# Reshaping a nanobody against an Spx/MgsR regulator

The target is a transcriptional regulator of the Spx/MgsR family from Zoogloeaceae.

Target sequence: MPTTIHGIRNCDTMKKTFAWFDGAGVAYQLHDYKKAGVDAATLARWCEKLGWEALVNKRGTTWRRLPPEQQAIADTAAAIALMQAQPSLIRRPVVEFADGGLVVGLDTEAFERHNRGRAQPPAGTPDTPR

Starting nanobody, numbered sequentially along the chain: QVQLVESGGGLVQVGGSLRLSCVVSGSIGKYYVMGWYRQAPGKRREMVADILSEDVTRYAGSVKGRFTISRDNAKKTSYLQMNNVKPEDTGVYYCRLVSGRIYWGQGTQVTVSS

This is the structural model for those sequences.
Amino acid sequence: MPTTIHGIRNCDTMKKTFAWFDGAGVAYQLHDYKKAGVDAATLARWCEKLGWEALVNKRGTTWRRLPPEQQAIADTAAAIALMQAQPSLIRRPVVEFADGGLVVGLDTEAFERHNRGRAQPPAGTPDTPR
Amino acid sequence: QVQLVESGGGLVQVGGSLRLSCVVSGSIGKYYVMGWYRQAPGKRREMVADILSEDVTRYAGSVKGRFTISRDNAKKTSYLQMNNVKPEDTGVYYCRLVSGRIYWGQGTQVTVSS
Repeated sequence: MPTTIHGIRNCDTMKKTFAWFDGAGVAYQLHDYKKAGVDAATLARWCEKLGWEALVNKRGTTWRRLPPEQQAIADTAAAIALMQAQPSLIRRPVVEFADGGLVVGLDTEAFERHNRGRAQPPAGTPDTPR
Repeated sequence: QVQLVESGGGLVQVGGSLRLSCVVSGSIGKYYVMGWYRQAPGKRREMVADILSEDVTRYAGSVKGRFTISRDNAKKTSYLQMNNVKPEDTGVYYCRLVSGRIYWGQGTQVTVSS
């Protein structure tokens, strides 16, 4: 089960995320929300682990342009319907690790914790900090 | 104009079965979620089940294994099959639709008697 990075490819935060994983030598697959969408089963799994509040991006123009009734997200079912209809409202990155860990946002400390044992360190540096 | 019409409520004996239906009329978006909530007298409305897609369903712990939610996308209809009903299942059952907005049905009474 390879690490999967979910998001929108042409976003500054995503570019930084790719750079971090590339520099760490950790293989990953990209799931591009714009290209493939996000199915209900995936969103339900993420919401079960994190809560929908952790997944909805309320900081962008897409959110601010929503009608008030769509901004009034009452529960997980409403959040999933909204995120499926408008994937740009899903926070990015969402990183799904091989160990089952799920991290939202560019959180390199969390990335380090979940990637232990997956990166191949350079020869001669068995315990390099960072 | 979107409207939700519940049917199938009524009196059922403990251990019996009942099937609720909810039909959506009007135009709704491509992505929508249907669900069933219930309210007993003096209590808050609580989630019973929802169906996020044909293959993704969720249930309240108190009804797992006894109730089954399903949907027919062509008919824009949701079903709640209630098996092995208990006195605590008594209440008004509301159909809920999320499609851009949240819509509620008028409710249908379910009464479980011994």

All structures and binding effects here are computed predictions, not measurements.

## CDR1, CDR2 and the salt bridge

Step 1: What do Y31L, L52Y and R96Q do together? The binder's Y31 rests on the target's Q84 and A85, L52 touches target A77, and R96 forms a salt bridge with target D75.

Result: The variant ranks far lower than the start, which remains the current lead. No reliable binding pose emerges. Neutral glutamine cannot keep the salt bridge, though the other swaps may share the blame.

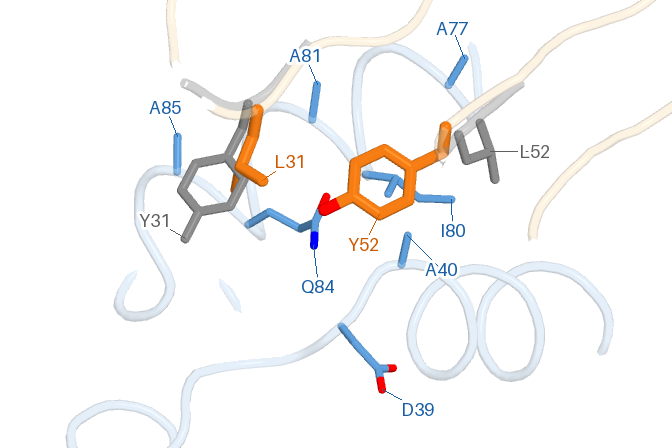
L52Y and Y31L overlaid on the earlier pose near A77, Q84 and A85, with old side chains gray, new ones orange and target residues blue. In every panel, a dashed line is a polar contact in that particular model; the description keeps to bonds found in a majority of the models.

Step 2: How does CDR2 take S53N and R58S? S53 grazes the target's A40, and R58 lies against target T76.

Result: This pair ranks lower, and its placement is uncertain. Serine may be too short to reach T76, but neither swap is tested alone.

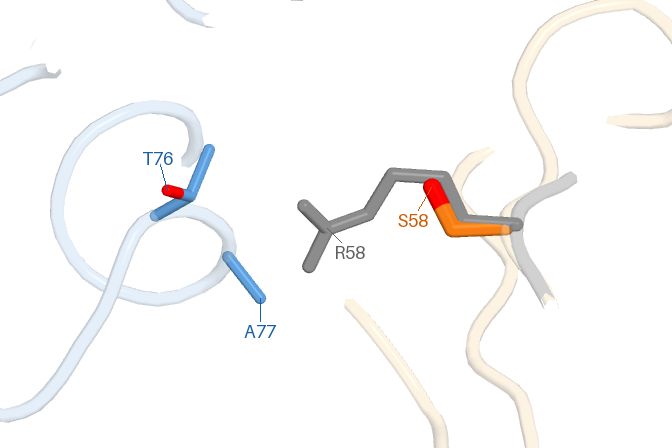
R58S overlaid on the earlier pose beside target T76 and A77.

## The CDR3 loop

Step 3: What happens with G100L? G100, which has no side chain, only brushes the target's E69 and Q70.

Result: The design ranks higher and becomes the current lead. L100 settles against target Q70, while the binder's L52 shifts from target A77 to I80. Leucine probably helps by covering surface that glycine leaves open.

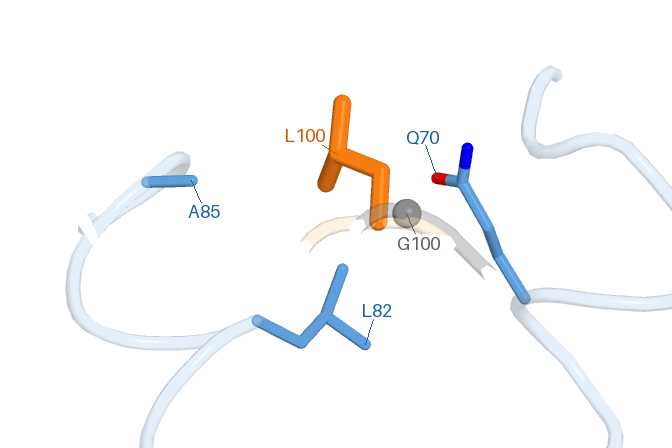
G100L with target Q70, L82 and A85.

## Facing the target's helices

Step 4: What comes of V33F, V56Y and R96H? V33 in CDR1 touches target A77, V56 in CDR2 sits on target A40 and A41, and R96 pairs with target D75.

Result: It ranks far lower than the current lead, with no dependable pose. Aromatic rings may crowd places where valines fit closely against alanines, and histidine, shorter and mostly neutral, is an unlikely substitute for arginine.

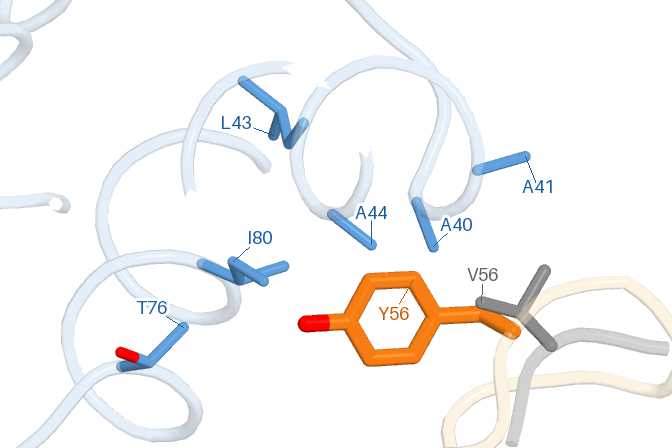
V56Y overlaid on the earlier pose near target A40, A41 and A44.

Step 5: Where do Y31S and L52H take the design? Y31 covers the target's Q84 and A85, and L52 now meets target A40 and I80.

Result: The ranking is far lower, and the binder cannot be placed with confidence. Losing the broad tyrosine ring could be costly, as could putting a polar ring beside I80.

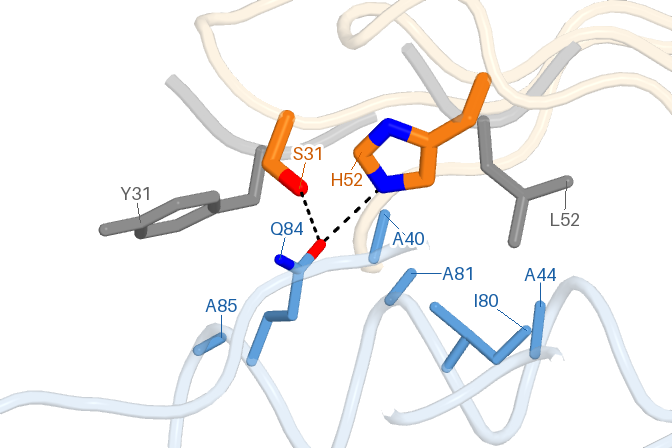
L52H and Y31S with target A40, I80, Q84 and A85.

## The rim of the interface

Step 6: What is the effect of K30S and S99N? K30 in CDR1 has no lasting contact with the target, and S99 in CDR3 skims target A81.

Result: The pair ranks higher, so both swaps join G100L in the current lead. S30 still makes no steady contact and N99 still skims A81, but the binder's L100 now also reaches target L82. A small adjustment of CDR3 is plausible, although the swapped residues' own contacts do not explain the gain.

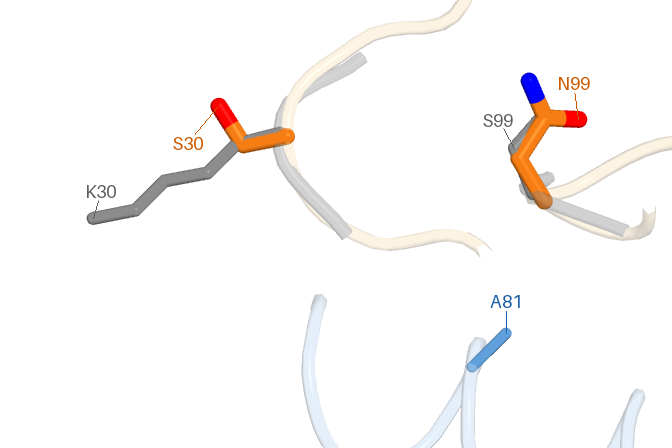
S99N and K30S, shown with target A81.

Step 7: How do R58L and the reversal N99S fare? R58 leans on target T76, while N99 lightly touches target A81.

Result: This version ranks lower and is set aside. L58 finds no steady partner, and S99 still grazes A81. The binder's V33 and D50 pick up target A81 and A77 respectively, but L100 loses target L82. That loss fits the idea that N99 helps position its neighbor.

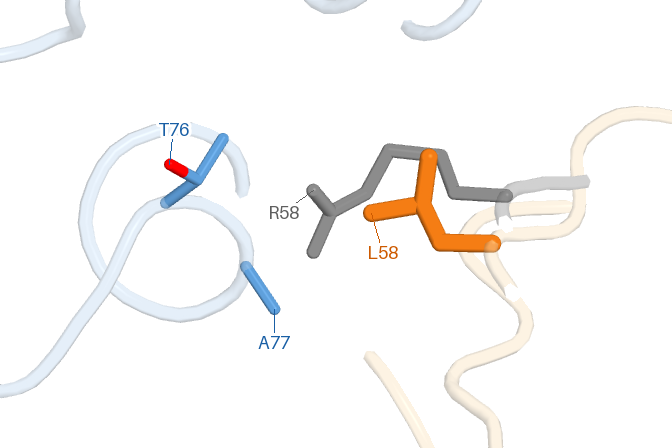
R58L beside target T76 and A77.

Step 8: What about Y31I, R58F and N99H? Y31 lies across target Q84 and A85, R58 meets target T76, and N99 brushes target A81.

Result: Together they rank far lower. I31 keeps only Q84, F58 holds T76, and H99 grazes A85. The binder's L100 loses target Q70 and L82, and V33 trades target A77 for A81. Binder D50 gains A77 but also approaches the target's D75, so repulsion between acids may add to the cost of the lost packing.

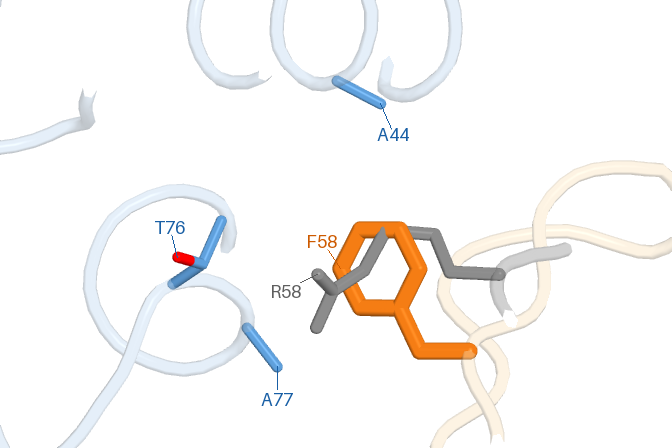
R58F with target A44, T76 and A77.

## Hydrophobic contacts across the loops

Step 9: What follows from L52Q and L100E? L52 contacts the target's A40 and I80, and L100 contacts target Q70 and L82.

Result: The variant ranks far lower and has no trustworthy pose. Both leucines give way to polar side chains, and a charged glutamate seems poorly suited to the nonpolar L82.

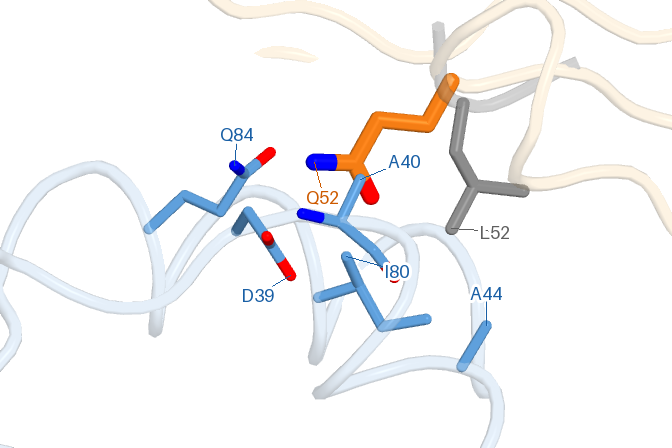
L52Q overlaid on the earlier pose near target A40, I80 and Q84.

Step 10: How does the interface respond to V33Y, L52V and L100Y? V33 sits on target A77, L52 on target A40 and I80, and L100 on target Q70 and L82.

Result: This combination ranks far lower, with a pose too uncertain to read. Tyrosine may be too large at position 33, like phenylalanine before it, but both arrive alongside other swaps.

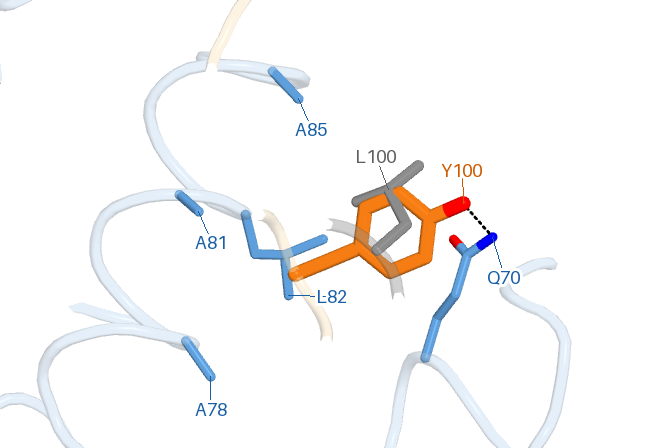
L100Y with target Q70, A81 and L82.

## The charge pair at target D75

Step 11: What does R96K do alone? R96 in CDR3 makes the salt bridge to target D75, and lysine carries the same positive charge.

Result: The single swap ranks far lower and leaves no reliable pose. Charge alone is apparently insufficient. Arginine's longer reach and flat guanidinium group, which can hydrogen-bond to both oxygens of a carboxylate, probably matter. The glutamine and histidine variants fit that reading too.

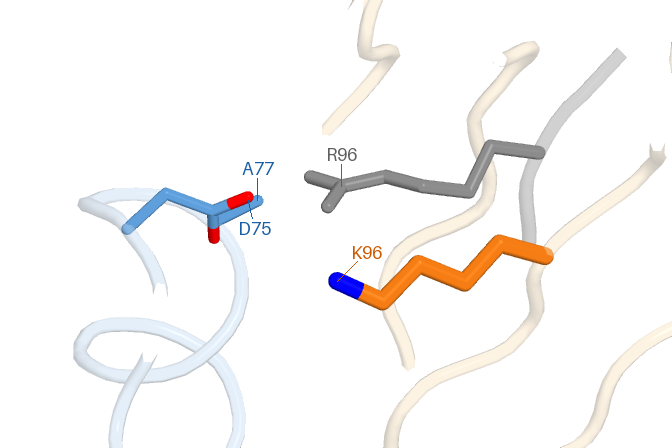
R96K beside target D75 and A77.

## Around target I80 and Q84

Step 12: How do Y31L, L52H and L100Q compare with the current lead? Y31 rests on target Q84 and A85, L52 on target A40 and I80, and L100 on target Q70 and L82.

Result: They rank far lower, and no clear binding geometry appears. An aromatic ring disappears while hydrophobic contacts turn polar, and any of these changes could be responsible.

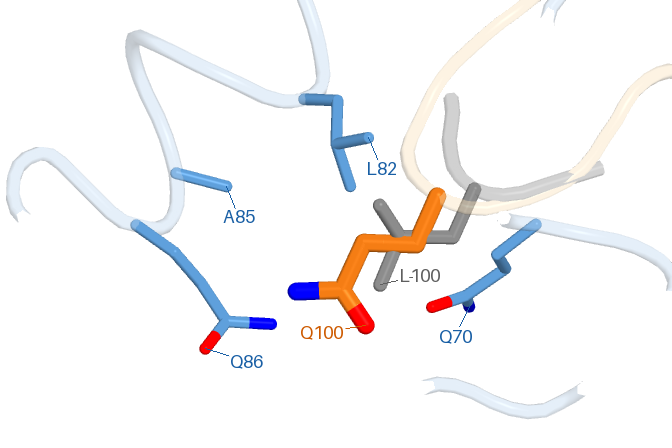
L100Q with target Q70, L82 and A85.

Step 13: What happens with Y31V, D50E and L52G? Y31 covers target Q84 and A85, D50 in CDR2 just reaches target A77, and L52 meets target A40 and I80.

Result: The design ranks far lower, with its position unresolved. Valine and glycine remove much of the packing surface, while the longer glutamate might bring negative charge closer to target D75.

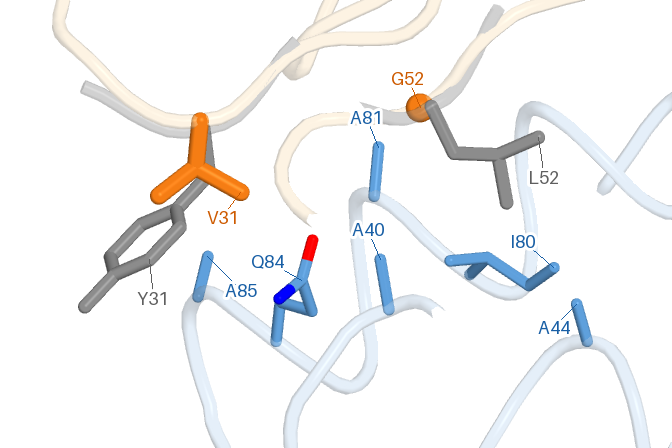
Y31V and L52G overlaid on the earlier pose near target A40, I80, Q84 and A85.

## CDR2 and target A40

Step 14: What do L52T, S53A and R58L change? L52 lies against target A40 and I80, S53 now has no steady contact, and R58 touches target T76.

Result: This set ranks higher, and all three swaps enter the current lead. T52 keeps A40 but gives up I80, A53 has no lasting partner, and L58 skims target A44, T76 and I80. The gains lie nearby: binder D50 settles on target A77, and binder E54 rests on target A40 and hydrogen-bonds to its backbone.

The swaps probably let CDR2 sit differently, though none can take sole credit. R58L also appears in the lower-ranked step 7, so its presence alone does not decide the outcome.

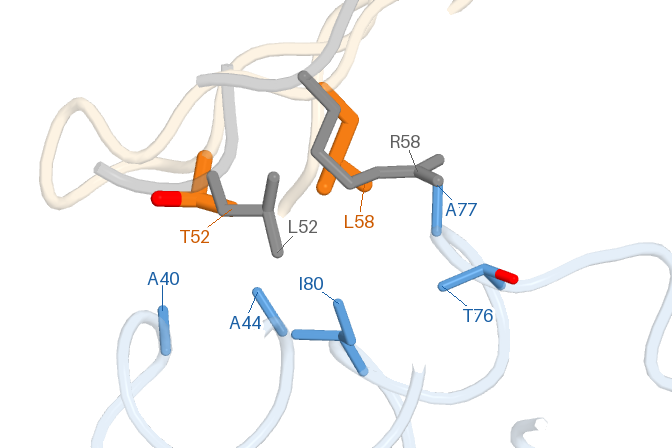
L52T and R58L with target A40, A44, T76 and I80.

Step 15: What is the effect of shortening side chains with E54D and L58V? E54 touches target A40 and hydrogen-bonds to its backbone and to target Q84. L58 brushes target A44, T76 and I80.

Result: The shorter pair ranks far lower. D54 only grazes A40, V58 has no steady contact, and the binder's V98 loses target A77. Aspartate keeps the charge but is one carbon shorter, so it likely cannot reach the hydrogen-bond partners. L58V may contribute as well.

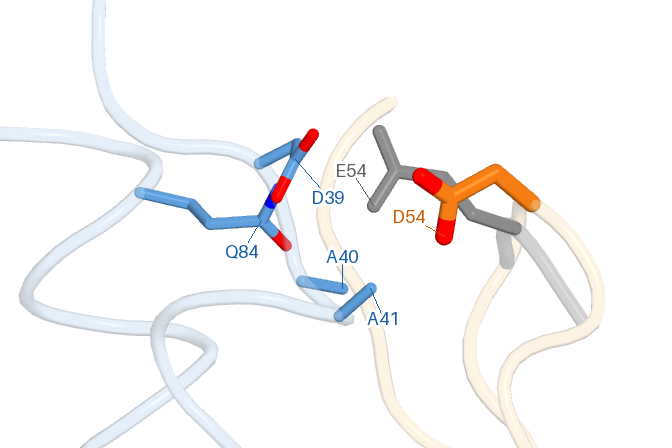
E54D with target D39, A40, A41 and Q84.

## CDR3 and target L82

Step 16: How does L100Y fare on its own? L100 nestles against the target's Q70 and L82.

Result: Tyrosine ranks lower, so leucine stays. Y100 retains Q70 but loses L82, suggesting that a flat, rigid ring fits this spot less well than a branched aliphatic chain.

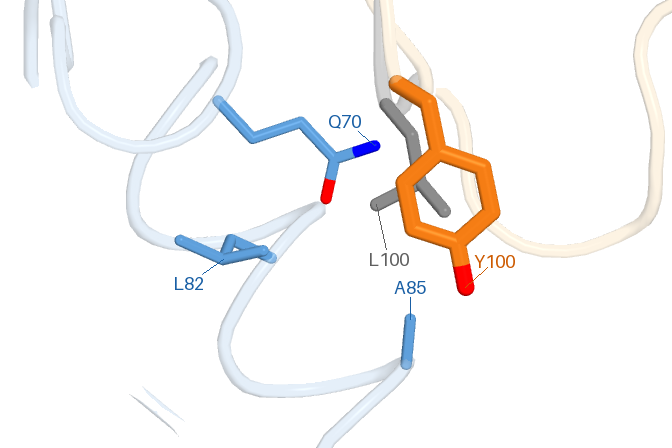
L100Y beside target Q70, L82 and A85.

## The whole interface

The best design is the one from step 14, carrying K30S, L52T, S53A, R58L, S99N and G100L. It ranks far higher than the start, and its interface is predicted with confidence.

Final sequence: QVQLVESGGGLVQVGGSLRLSCVVSGSIGSYYVMGWYRQAPGKRREMVADITAEDVTLYAGSVKGRFTISRDNAKKTSYLQMNNVKPEDTGVYYCRLVNLRIYWGQGTQVTVSS

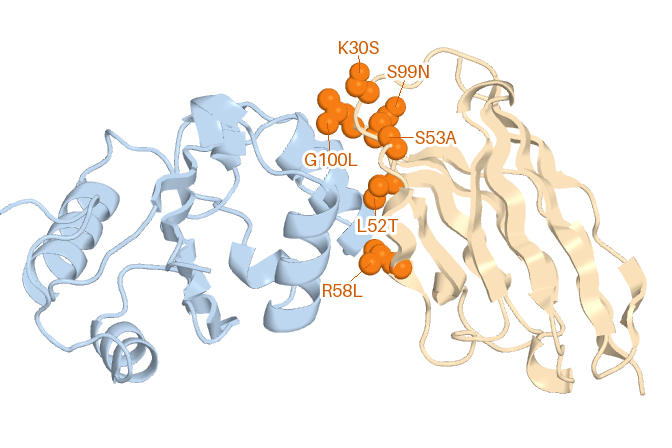
The final complex, with the target pale blue, the binder pale orange and side chains that differ from the start as orange spheres.

The predictions favor a binder with arginine at 96 paired to the target's D75, which also takes a hydrogen bond from framework Y37. They also favor leucine at 100, against target Q70 and L82. These preferences are the best supported, because single swaps isolate them.

Combined swaps point, less firmly, to tyrosine at 31 over target Q84 and A85, and to glutamate at 54, long enough to reach target Q84 and the A40 backbone. Compact side chains appear to suit the alanine-rich helices: the binder's V33 and V98 cover the patch at target A77 and A78, while T52 and V56 cover the patch at target A40 and A41.

The changes to avoid, by these predictions, are replacing R96 even with lysine, shortening E54, removing the ring at 31, putting aromatics at 33 or 56, and making position 100 polar, charged or tyrosine.